Interviewer: The target is the exodeoxyribonuclease VII small subunit from Bacteria candidate phyla: MSVKNKQTIAEKTAKLDELVAWFDSGDFELEKALDKYTEAEKLAQEIEKDLLALKNNIEIVKAKFTESE

The starting antibody Fv, numbered sequentially along each chain, is: VH: QVQLVQSGAEVKKPGSSVKVSCKASGGDFDMYYYSWVRQAPGQGLEWMGGIIAILGRANYAQKFQGRVTITADESTSTAYMELSSLRSEDTAVYYCARRPIPSILRAFLNPGGFGIWGQGTTVTVSS VL: QSALTQPASVSASPGQSITISCTGTSSDVRFGLFVSWYQQHPGKAPKLLIFDVSKRPSGVSHRFSGSKSGNTASLTISGLQAEDEADYYCSSRARGQQVVFGTGTKVTVL

This is the structural model for those sequences.
Amino acid sequence: MSVKNKQTIAEKTAKLDELVAWFDSGDFELEKALDKYTEAEKLAQEIEKDLLALKNNIEIVKAKFTESE
Amino acid sequence: QVQLVQSGAEVKKPGSSVKVSCKASGGDFDMYYYSWVRQAPGQGLEWMGGIIAILGRANYAQKFQGRVTITADESTSTAYMELSSLRSEDTAVYYCARRPIPSILRAFLNPGGFGIWGQGTTVTVSS
Amino acid sequence: QSALTQPASVSASPGQSITISCTGTSSDVRFGLFVSWYQQHPGKAPKLLIFDVSKRPSGVSHRFSGSKSGNTASLTISGLQAEDEADYYCSSRARGQQVVFGTGTKVTVL
Repeated sequence: MSVKNKQTIAEKTAKLDELVAWFDSGDFELEKALDKYTEAEKLAQEIEKDLLALKNNIEIVKAKFTESE
Repeated sequence: QVQLVQSGAEVKKPGSSVKVSCKASGGDFDMYYYSWVRQAPGQGLEWMGGIIAILGRANYAQKFQGRVTITADESTSTAYMELSSLRSEDTAVYYCARRPIPSILRAFLNPGGFGIWGQGTTVTVSS
Repeated sequence: QSALTQPASVSASPGQSITISCTGTSSDVRFGLFVSWYQQHPGKAPKLLIFDVSKRPSGVSHRFSGSKSGNTASLTISGLQAEDEADYYCSSRARGQQVVFGTGTKVTVL
């Protein structure tokens, strides 16, 4: 029973909240911003993938294409 | 065309709670951020908080933290705002509004720009 | 952070242009690129005019334009019409994933 290597959507959401809080904080440093942004974007993409798998979610994909255009 | 239809006017006593509903009709529900904004008589707009509907993730204005709860029910396409410990200064029109979620990262930024608004719900708090 | 500062009122004649200032927006790109403007007629819900400083939603007249310089965002209404008489609010993203509104500006068409 290894739960250690699989994060729930709730756990990933909490981690993304922490990264966004860092970007908003007085601790923000430009030298670290690229690594933190890359981490946040990867985590956000994992959440998007998990939502798609869970919901079979055409609406999520449609919303992304609407803004990207 | 999507419409946000809010529940009707309420008259409440101080110390009680109010729960306002906001139903999204004619469109998607869960790919949006739903925001609550109030306006006291003769006053400006005040942001209270909102929710990323697909995640059930709410965030709140600091002023209302601890008194406001925002939820979303995908099965009924309805967002809710509950304000507790009501005072006379909570007398206001309460609006729901929404914006699309273009990506999860962008949704967490909370950029504003609410394009669709409900008709408003008048809440009157009096003895 | 408290409300953004707007002039309480602005007046002009039909056909003129007016500019409404919104002061207290951040020069930091993390926050200051997320400025919106709303129009509100009496008894009605606000209507989005401008988002992301200068972008206009579909269906909003090109007479409305937005800009920002330093800590001040501006809404310009060109070719002022009687129907533009309303209250106008700016809003901005603020630290801690907050949204703050401006104090509001009443526009009177003379």

Designer: Every structure and outcome here comes from computed predictions of the interface, not from measurement.

Interviewer: With HC I101F+L105R, is the binder predicted to become less sticky toward the target?

Designer: No, about equally sticky. HC L105, in CDR-H3, lies against target Y37 and E41. Arginine gives up Y37 but forms a salt bridge with E41 and reaches A44 and Q45. The pose shifts and HC I104 loses target A44 and I47, so gains and losses may cancel. HC 101 makes no lasting contact either way. The starting design remains the template for the next variant.

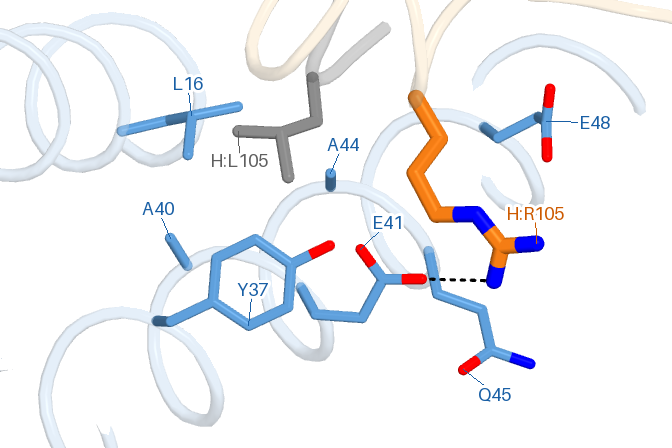
HC L105R near target Y37, E41, A44 and Q45, with the old side chain gray, the new one orange and target residues blue. Here and below, any dashes link polar atoms that lie close in one sampled model; the description keeps to bonds found in a majority of the models.

Interviewer: Would HC D30N+LC R30E leave it binding any differently from the template?

Designer: Essentially no differently, by prediction, so the template stays. LC R30, in CDR-L1, hydrogen bonds to the backbone of target F23 and S25. Glutamate cannot donate those bonds and loses contact, which suggests they are dispensable. HC 30 has no steady contact before or after.

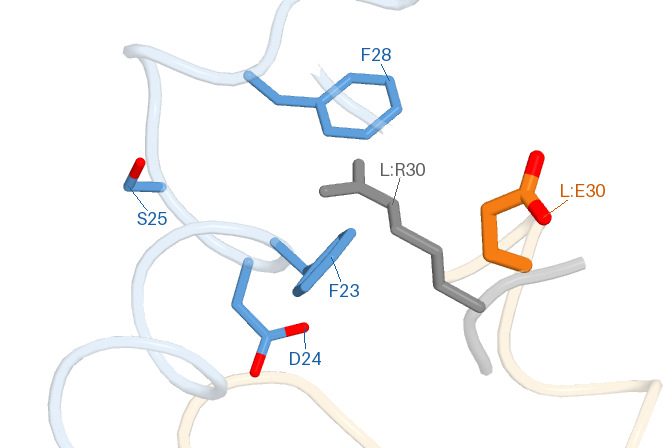
LC R30E with target F23, D24, S25 and F28.

Interviewer: Would you expect HC N110P+LC R95N+LC Q97R to destabilise the complex?

Designer: No, predicted stability stays about the same, and so does the template. In CDR-L3, asparagine at LC 95 still touches target D24 but loses the hydrogen bond to its backbone. LC 97 trades packing on target V20 for a salt bridge with D17, perhaps an even exchange. HC 110 stays out of contact.

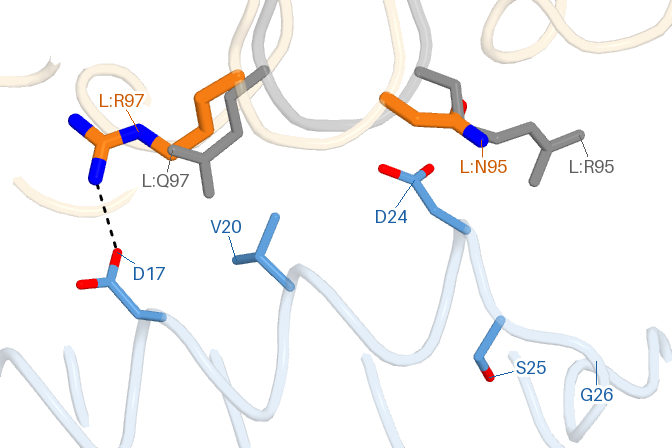
LC Q97R+R95N with target D17, V20 and D24.

Interviewer: Does HC L105T+F108N make the modelled binder less sticky?

Designer: Yes, less sticky, with no reliable pose, so it is dropped. HC L105 covered target Y37 and E41, and HC F108 covered T13, L16 and D17. Smaller, polar side chains probably bury less of those helices, though I can't separate the two substitutions.

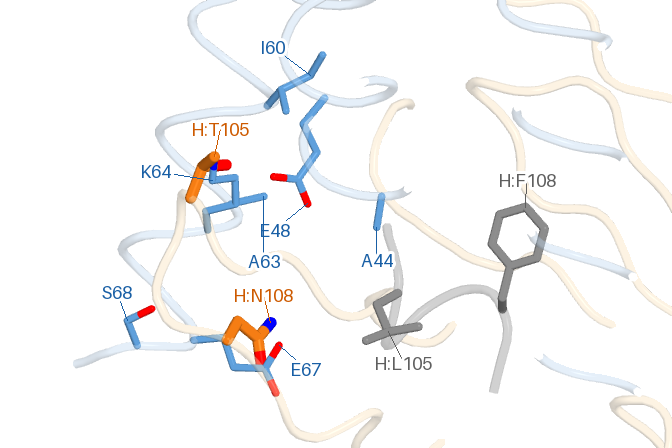
HC L105T+F108N laid onto the template's pose, with target A44, E48, I60 and K64.

Interviewer: Would LC F31R+R95K change how it binds?

Designer: Hardly, in the prediction, and the template stands. LC 31 only grazes the region around target D24 with either side chain. Lysine at LC 95 keeps the packing on D24 without the backbone hydrogen bond, so that bond again looks optional.

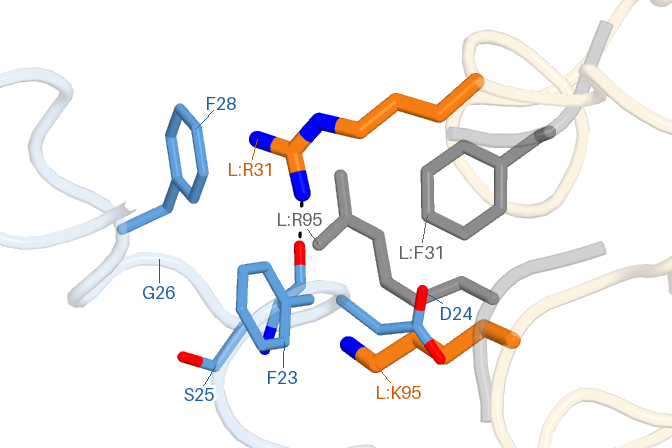
LC R95K+F31R with target F23, D24 and S25.

Interviewer: Would you expect HC M31F+LC G32I to destabilise the complex?

Designer: No, the complex is predicted to be stabilised, and this becomes the template. In CDR-H1, methionine touched target A63, whereas phenylalanine rests against V61, K64 and F65. HC D30 also gains a salt bridge with target K55. The broad ring plausibly buries more nonpolar surface, but LC I32 could contribute despite having no steady contact.

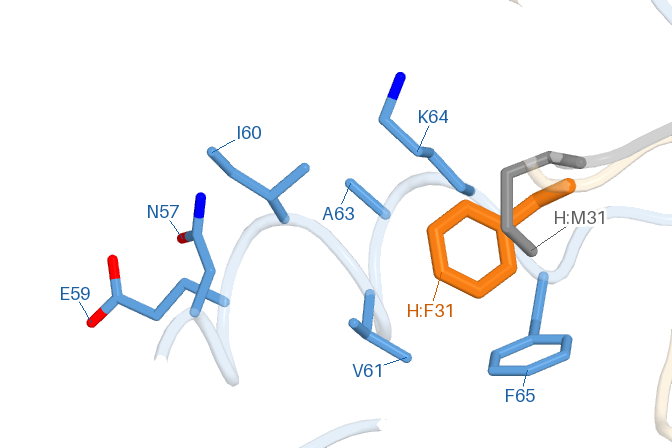
HC M31F with target V61, A63, K64 and F65.

Interviewer: With HC F31W+HC L55P+LC R93H, is the binder predicted to become less sticky?

Designer: Yes, far less, with no dependable pose, so we keep the template. Tryptophan may crowd the site HC F31 occupied. Proline may distort CDR-H2, where HC L55 met target L51. Histidine, mostly uncharged, is a poor replacement for LC R93 in its salt bridge with target D24. Any could be responsible.

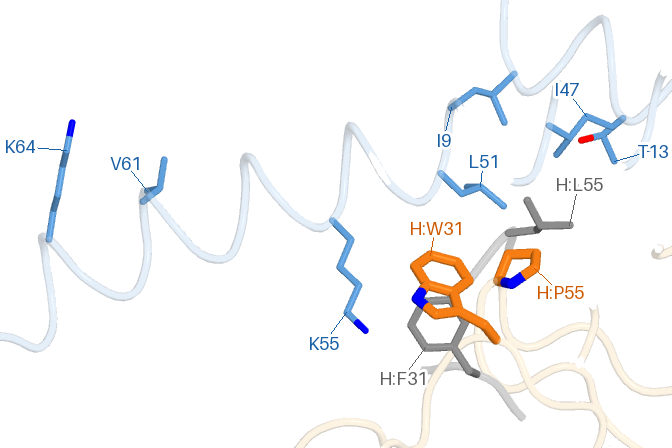
HC F31W+L55P with target L51, K55, V61 and K64.

Interviewer: Would HC D28K+LC F51Y+LC G96Y bind any differently from the template?

Designer: Yes, more weakly by prediction, so it is set aside. HC D28 formed a salt bridge with target K64, while lysine, with the opposite charge, merely brushes E59. Framework residue LC 51 loses its packing on target E67 and S68. LC 96 keeps its backbone hydrogen bond to target D24, so I suspect the other two substitutions.

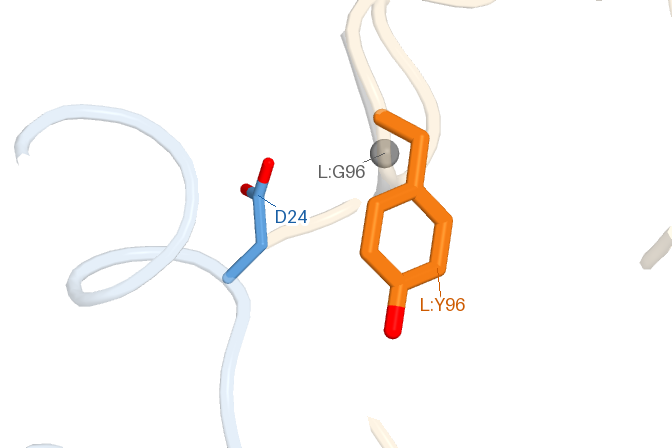
LC G96Y with target D24.

Interviewer: Would you expect HC Y32F+I104Y+L105K to destabilise the complex?

Designer: Yes, severely in the model, which finds no convincing pose. The template stays. HC I104 nestled among target A44, I47, E48, L51 and F65, where tyrosine may be too bulky. HC Y32 touched target E69, and HC L105 lay on Y37, A40 and E41. Arginine was tolerated at HC 105, so positive charge alone is an unlikely explanation.

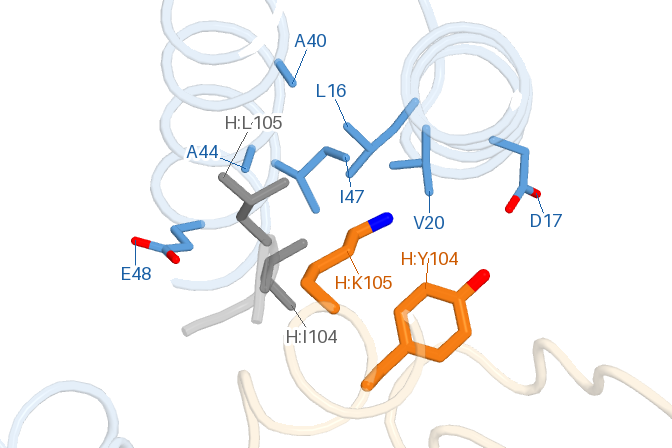
HC I104Y+L105K laid onto the template's pose, with target A40, A44, I47 and E48.

Interviewer: Does HC P111I+LC R30S make the modelled binder less sticky?

Designer: No, much stickier, and it becomes the template. HC P111 had no steady contact, and isoleucine just grazes target Y37. Serine gives up the contacts of LC R30 with target F23, S25 and F28. Those local changes don't explain the gain, but the pose shifts: HC F31 now lies on target E48 and L51, and HC L109 gains F23, while HC I104 loses I47. Replacing the proline may let CDR-H3 settle better, though neither substitution is tested alone.

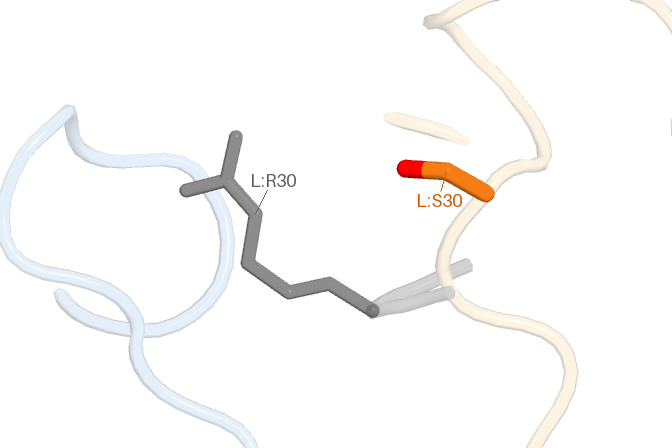
LC R30S, with the old binder laid onto the new pose and no target residue near enough to draw.

Interviewer: Would HC F31D+R57S alter binding?

Designer: Yes, predicted binding is far weaker, with no trustworthy pose, so it is discarded. Aspartate puts a negative charge where the ring lay on target E48 and L51, probably a poor match for both. Serine, in CDR-H2, cannot preserve the salt bridge from HC R57 to target D17.

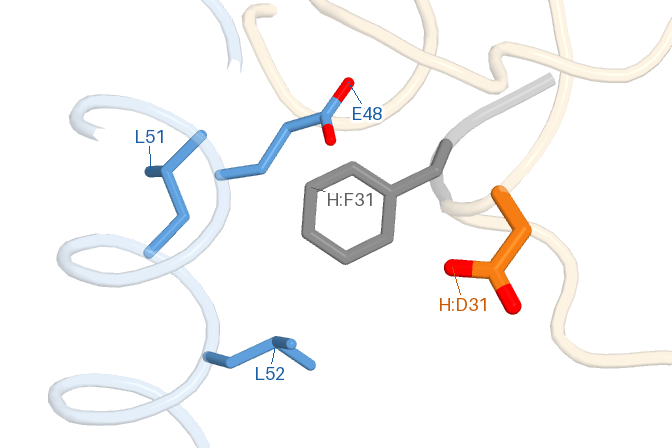
HC F31D laid onto the template's pose, with target E48, L51 and L52.

Interviewer: Would you expect HC F31M+I111P+F114Y to destabilise the complex?

Designer: Yes, greatly: the prediction no longer settles on a pose, and the template stays. This removes the ring from target E48 and L51 and returns proline to the position near Y37. The starting design had both HC M31 and P111, so they may suit only the earlier arrangement. HC F114 had no steady contact, but its substitution could matter indirectly.

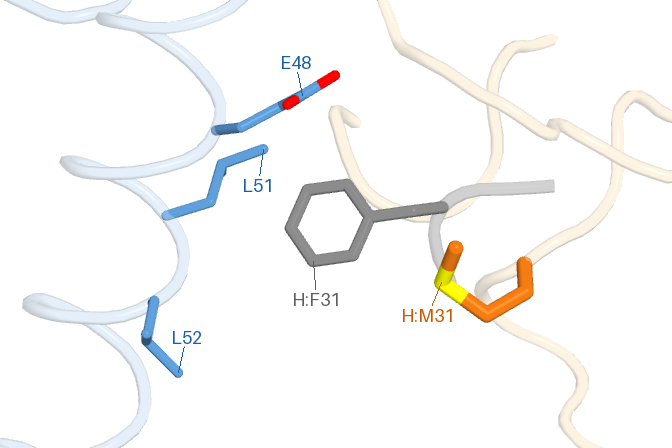
HC F31M with target E48, L51 and L52.

Interviewer: With HC R106M+F108H+L109Y, is the binder predicted to become less sticky?

Designer: Yes, far less, and the pose is uncertain, so we keep the template. HC F108 lay on target T13, L16 and D17, HC L109 on V20, F23 and Y37, and HC R106 only skimmed Y37. A more polar histidine and a bulkier tyrosine may fit this largely hydrophobic face poorly.

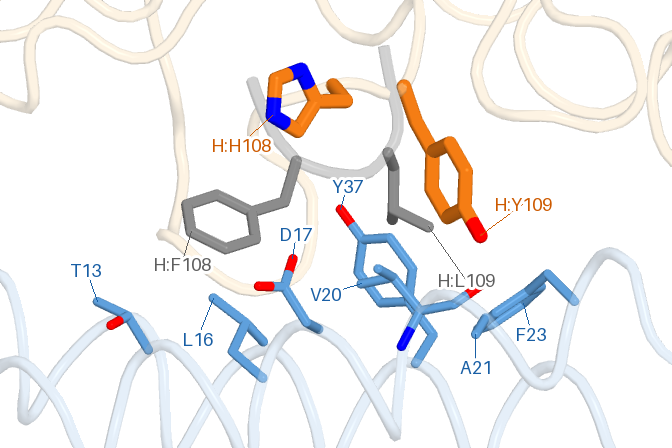
HC F108H+L109Y laid onto the template's pose, with target L16, V20, F23 and Y37.

Interviewer: Would HC R106K+G113N bind any differently?

Designer: Yes, far more weakly by prediction, so it is dropped. HC 106 loses its faint contact with target Y37, and HC 113 has no steady contact either way. Yet the pose shifts: HC F31 leaves target E48 and L51, and HC L109 leaves F23, although HC I104 regains I47 and L51. Glycine may permit a loop shape that asparagine disfavors.

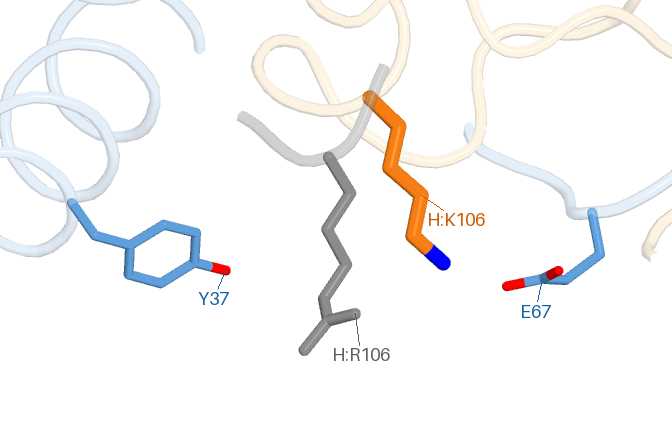
HC R106K with target Y37 and E67.

Interviewer: Would you expect HC I104M+HC L105Y+LC R93Q to destabilise the complex?

Designer: Yes, it is predicted to be much less stable, without a credible pose. The template stands. HC I104 and L105 sat along the target helix from Y37 to E48, where differently shaped side chains may fit badly. Neutral glutamine also cannot keep the LC R93 salt bridge to target D24.

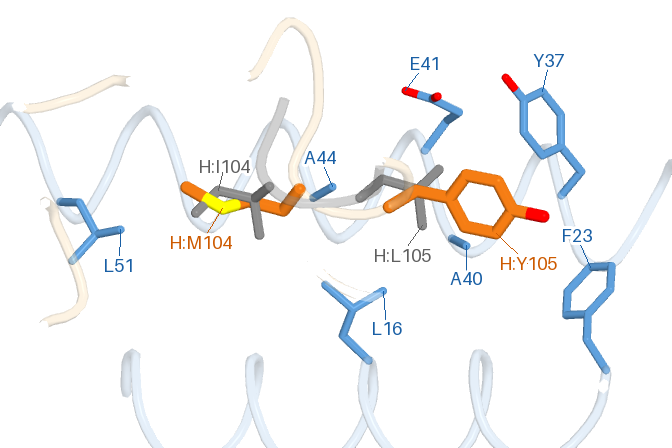
HC L105Y+I104M with target Y37, A40, E41 and A44.

Interviewer: Does HC L105F+L109I make the modelled binder less sticky?

Designer: Yes, much less, with no reliable pose, so the template stays. Both leucines touched target Y37, with HC L105 also on A40 and E41, and HC L109 on V20 and F23. The replacements are still hydrophobic, so shape probably matters: phenylalanine is broader, and isoleucine branches closer to the backbone.

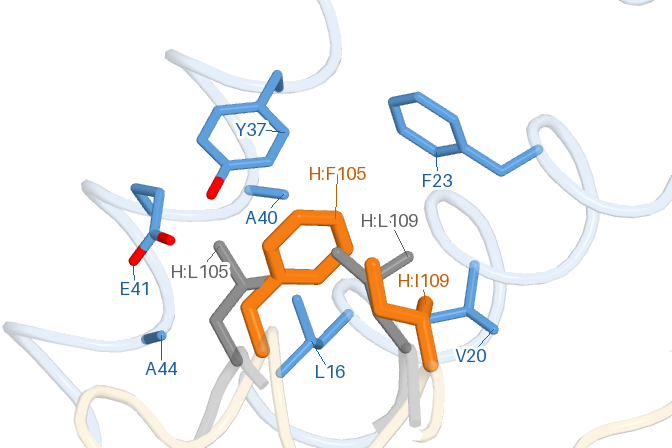
HC L105F+L109I with target V20, F23, Y37 and A40.

Interviewer: Would HC R99D+R106K+N110P bind any differently from the template?

Designer: Yes, more strongly by prediction, and it is carried forward. HC 99 and 110 make no steady contact, and HC 106 still just brushes target Y37, so the effect looks indirect. HC I104 regains target I47, HC I111 settles onto Y37 and LC F34 gains F23, while LC F31 and Q97 lose contact with F23 and D24, respectively. HC R106K appears here too, which makes G113N the likelier cause of the earlier loss.

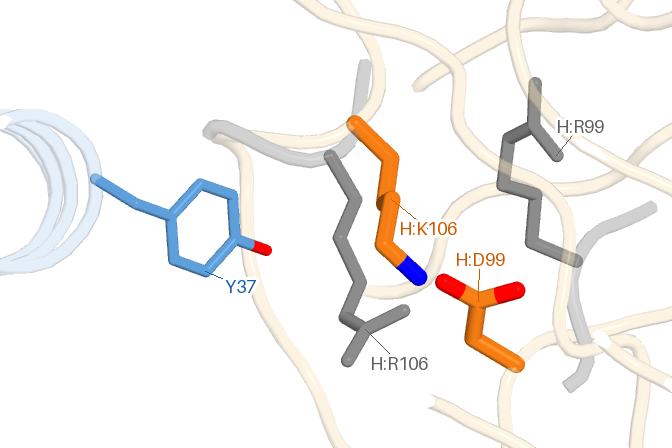
HC R106K+R99D with target Y37.

Interviewer: Which design is best overall?

Designer: That one, predicted to bind far better than the start, with a confidently modelled interface. It carries HC M31F+R99D+R106K+N110P+P111I and LC R30S+G32I.

Its sequence is: VH: QVQLVQSGAEVKKPGSSVKVSCKASGGDFDFYYYSWVRQAPGQGLEWMGGIIAILGRANYAQKFQGRVTITADESTSTAYMELSSLRSEDTAVYYCARDPIPSILKAFLPIGGFGIWGQGTTVTVSS VL: QSALTQPASVSASPGQSITISCTGTSSDVSFILFVSWYQQHPGKAPKLLIFDVSKRPSGVSHRFSGSKSGNTASLTISGLQAEDEADYYCSSRARGQQVVFGTGTKVTVL

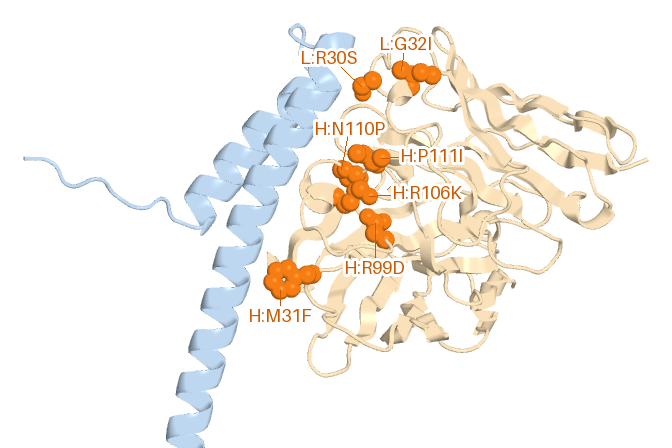
The final complex, with the target pale blue, the binder pale orange and side chains that differ from the start as orange spheres.

Interviewer: What does this target want from a binder?

Designer: The predictions favor well-fitted hydrophobic side chains along its helices. In CDR-H3, that means HC I104 on target A44, I47 and E48, HC L105 on Y37, A40 and E41, HC F108 on T13, L16, D17 and V20, and HC L109 and I111 around Y37. HC F31, I54 and L55 gather on target L51, while CDR-L1 and LC F34 cover target F23, F28 and L30.

Around that core, they favor complementary charges: HC D30 to target K55, HC R57 to D17, and LC R93 to D24. The side-chain hydrogen bonds of LC R30 and R95 appear dispensable.

They disfavor shrinking HC 105 and 108 to polar residues, putting aromatics at HC 104, 105 or 109, replacing HC F31 or G113, and removing those salt bridges. Because substitutions always come in groups, each of these warnings is an inference.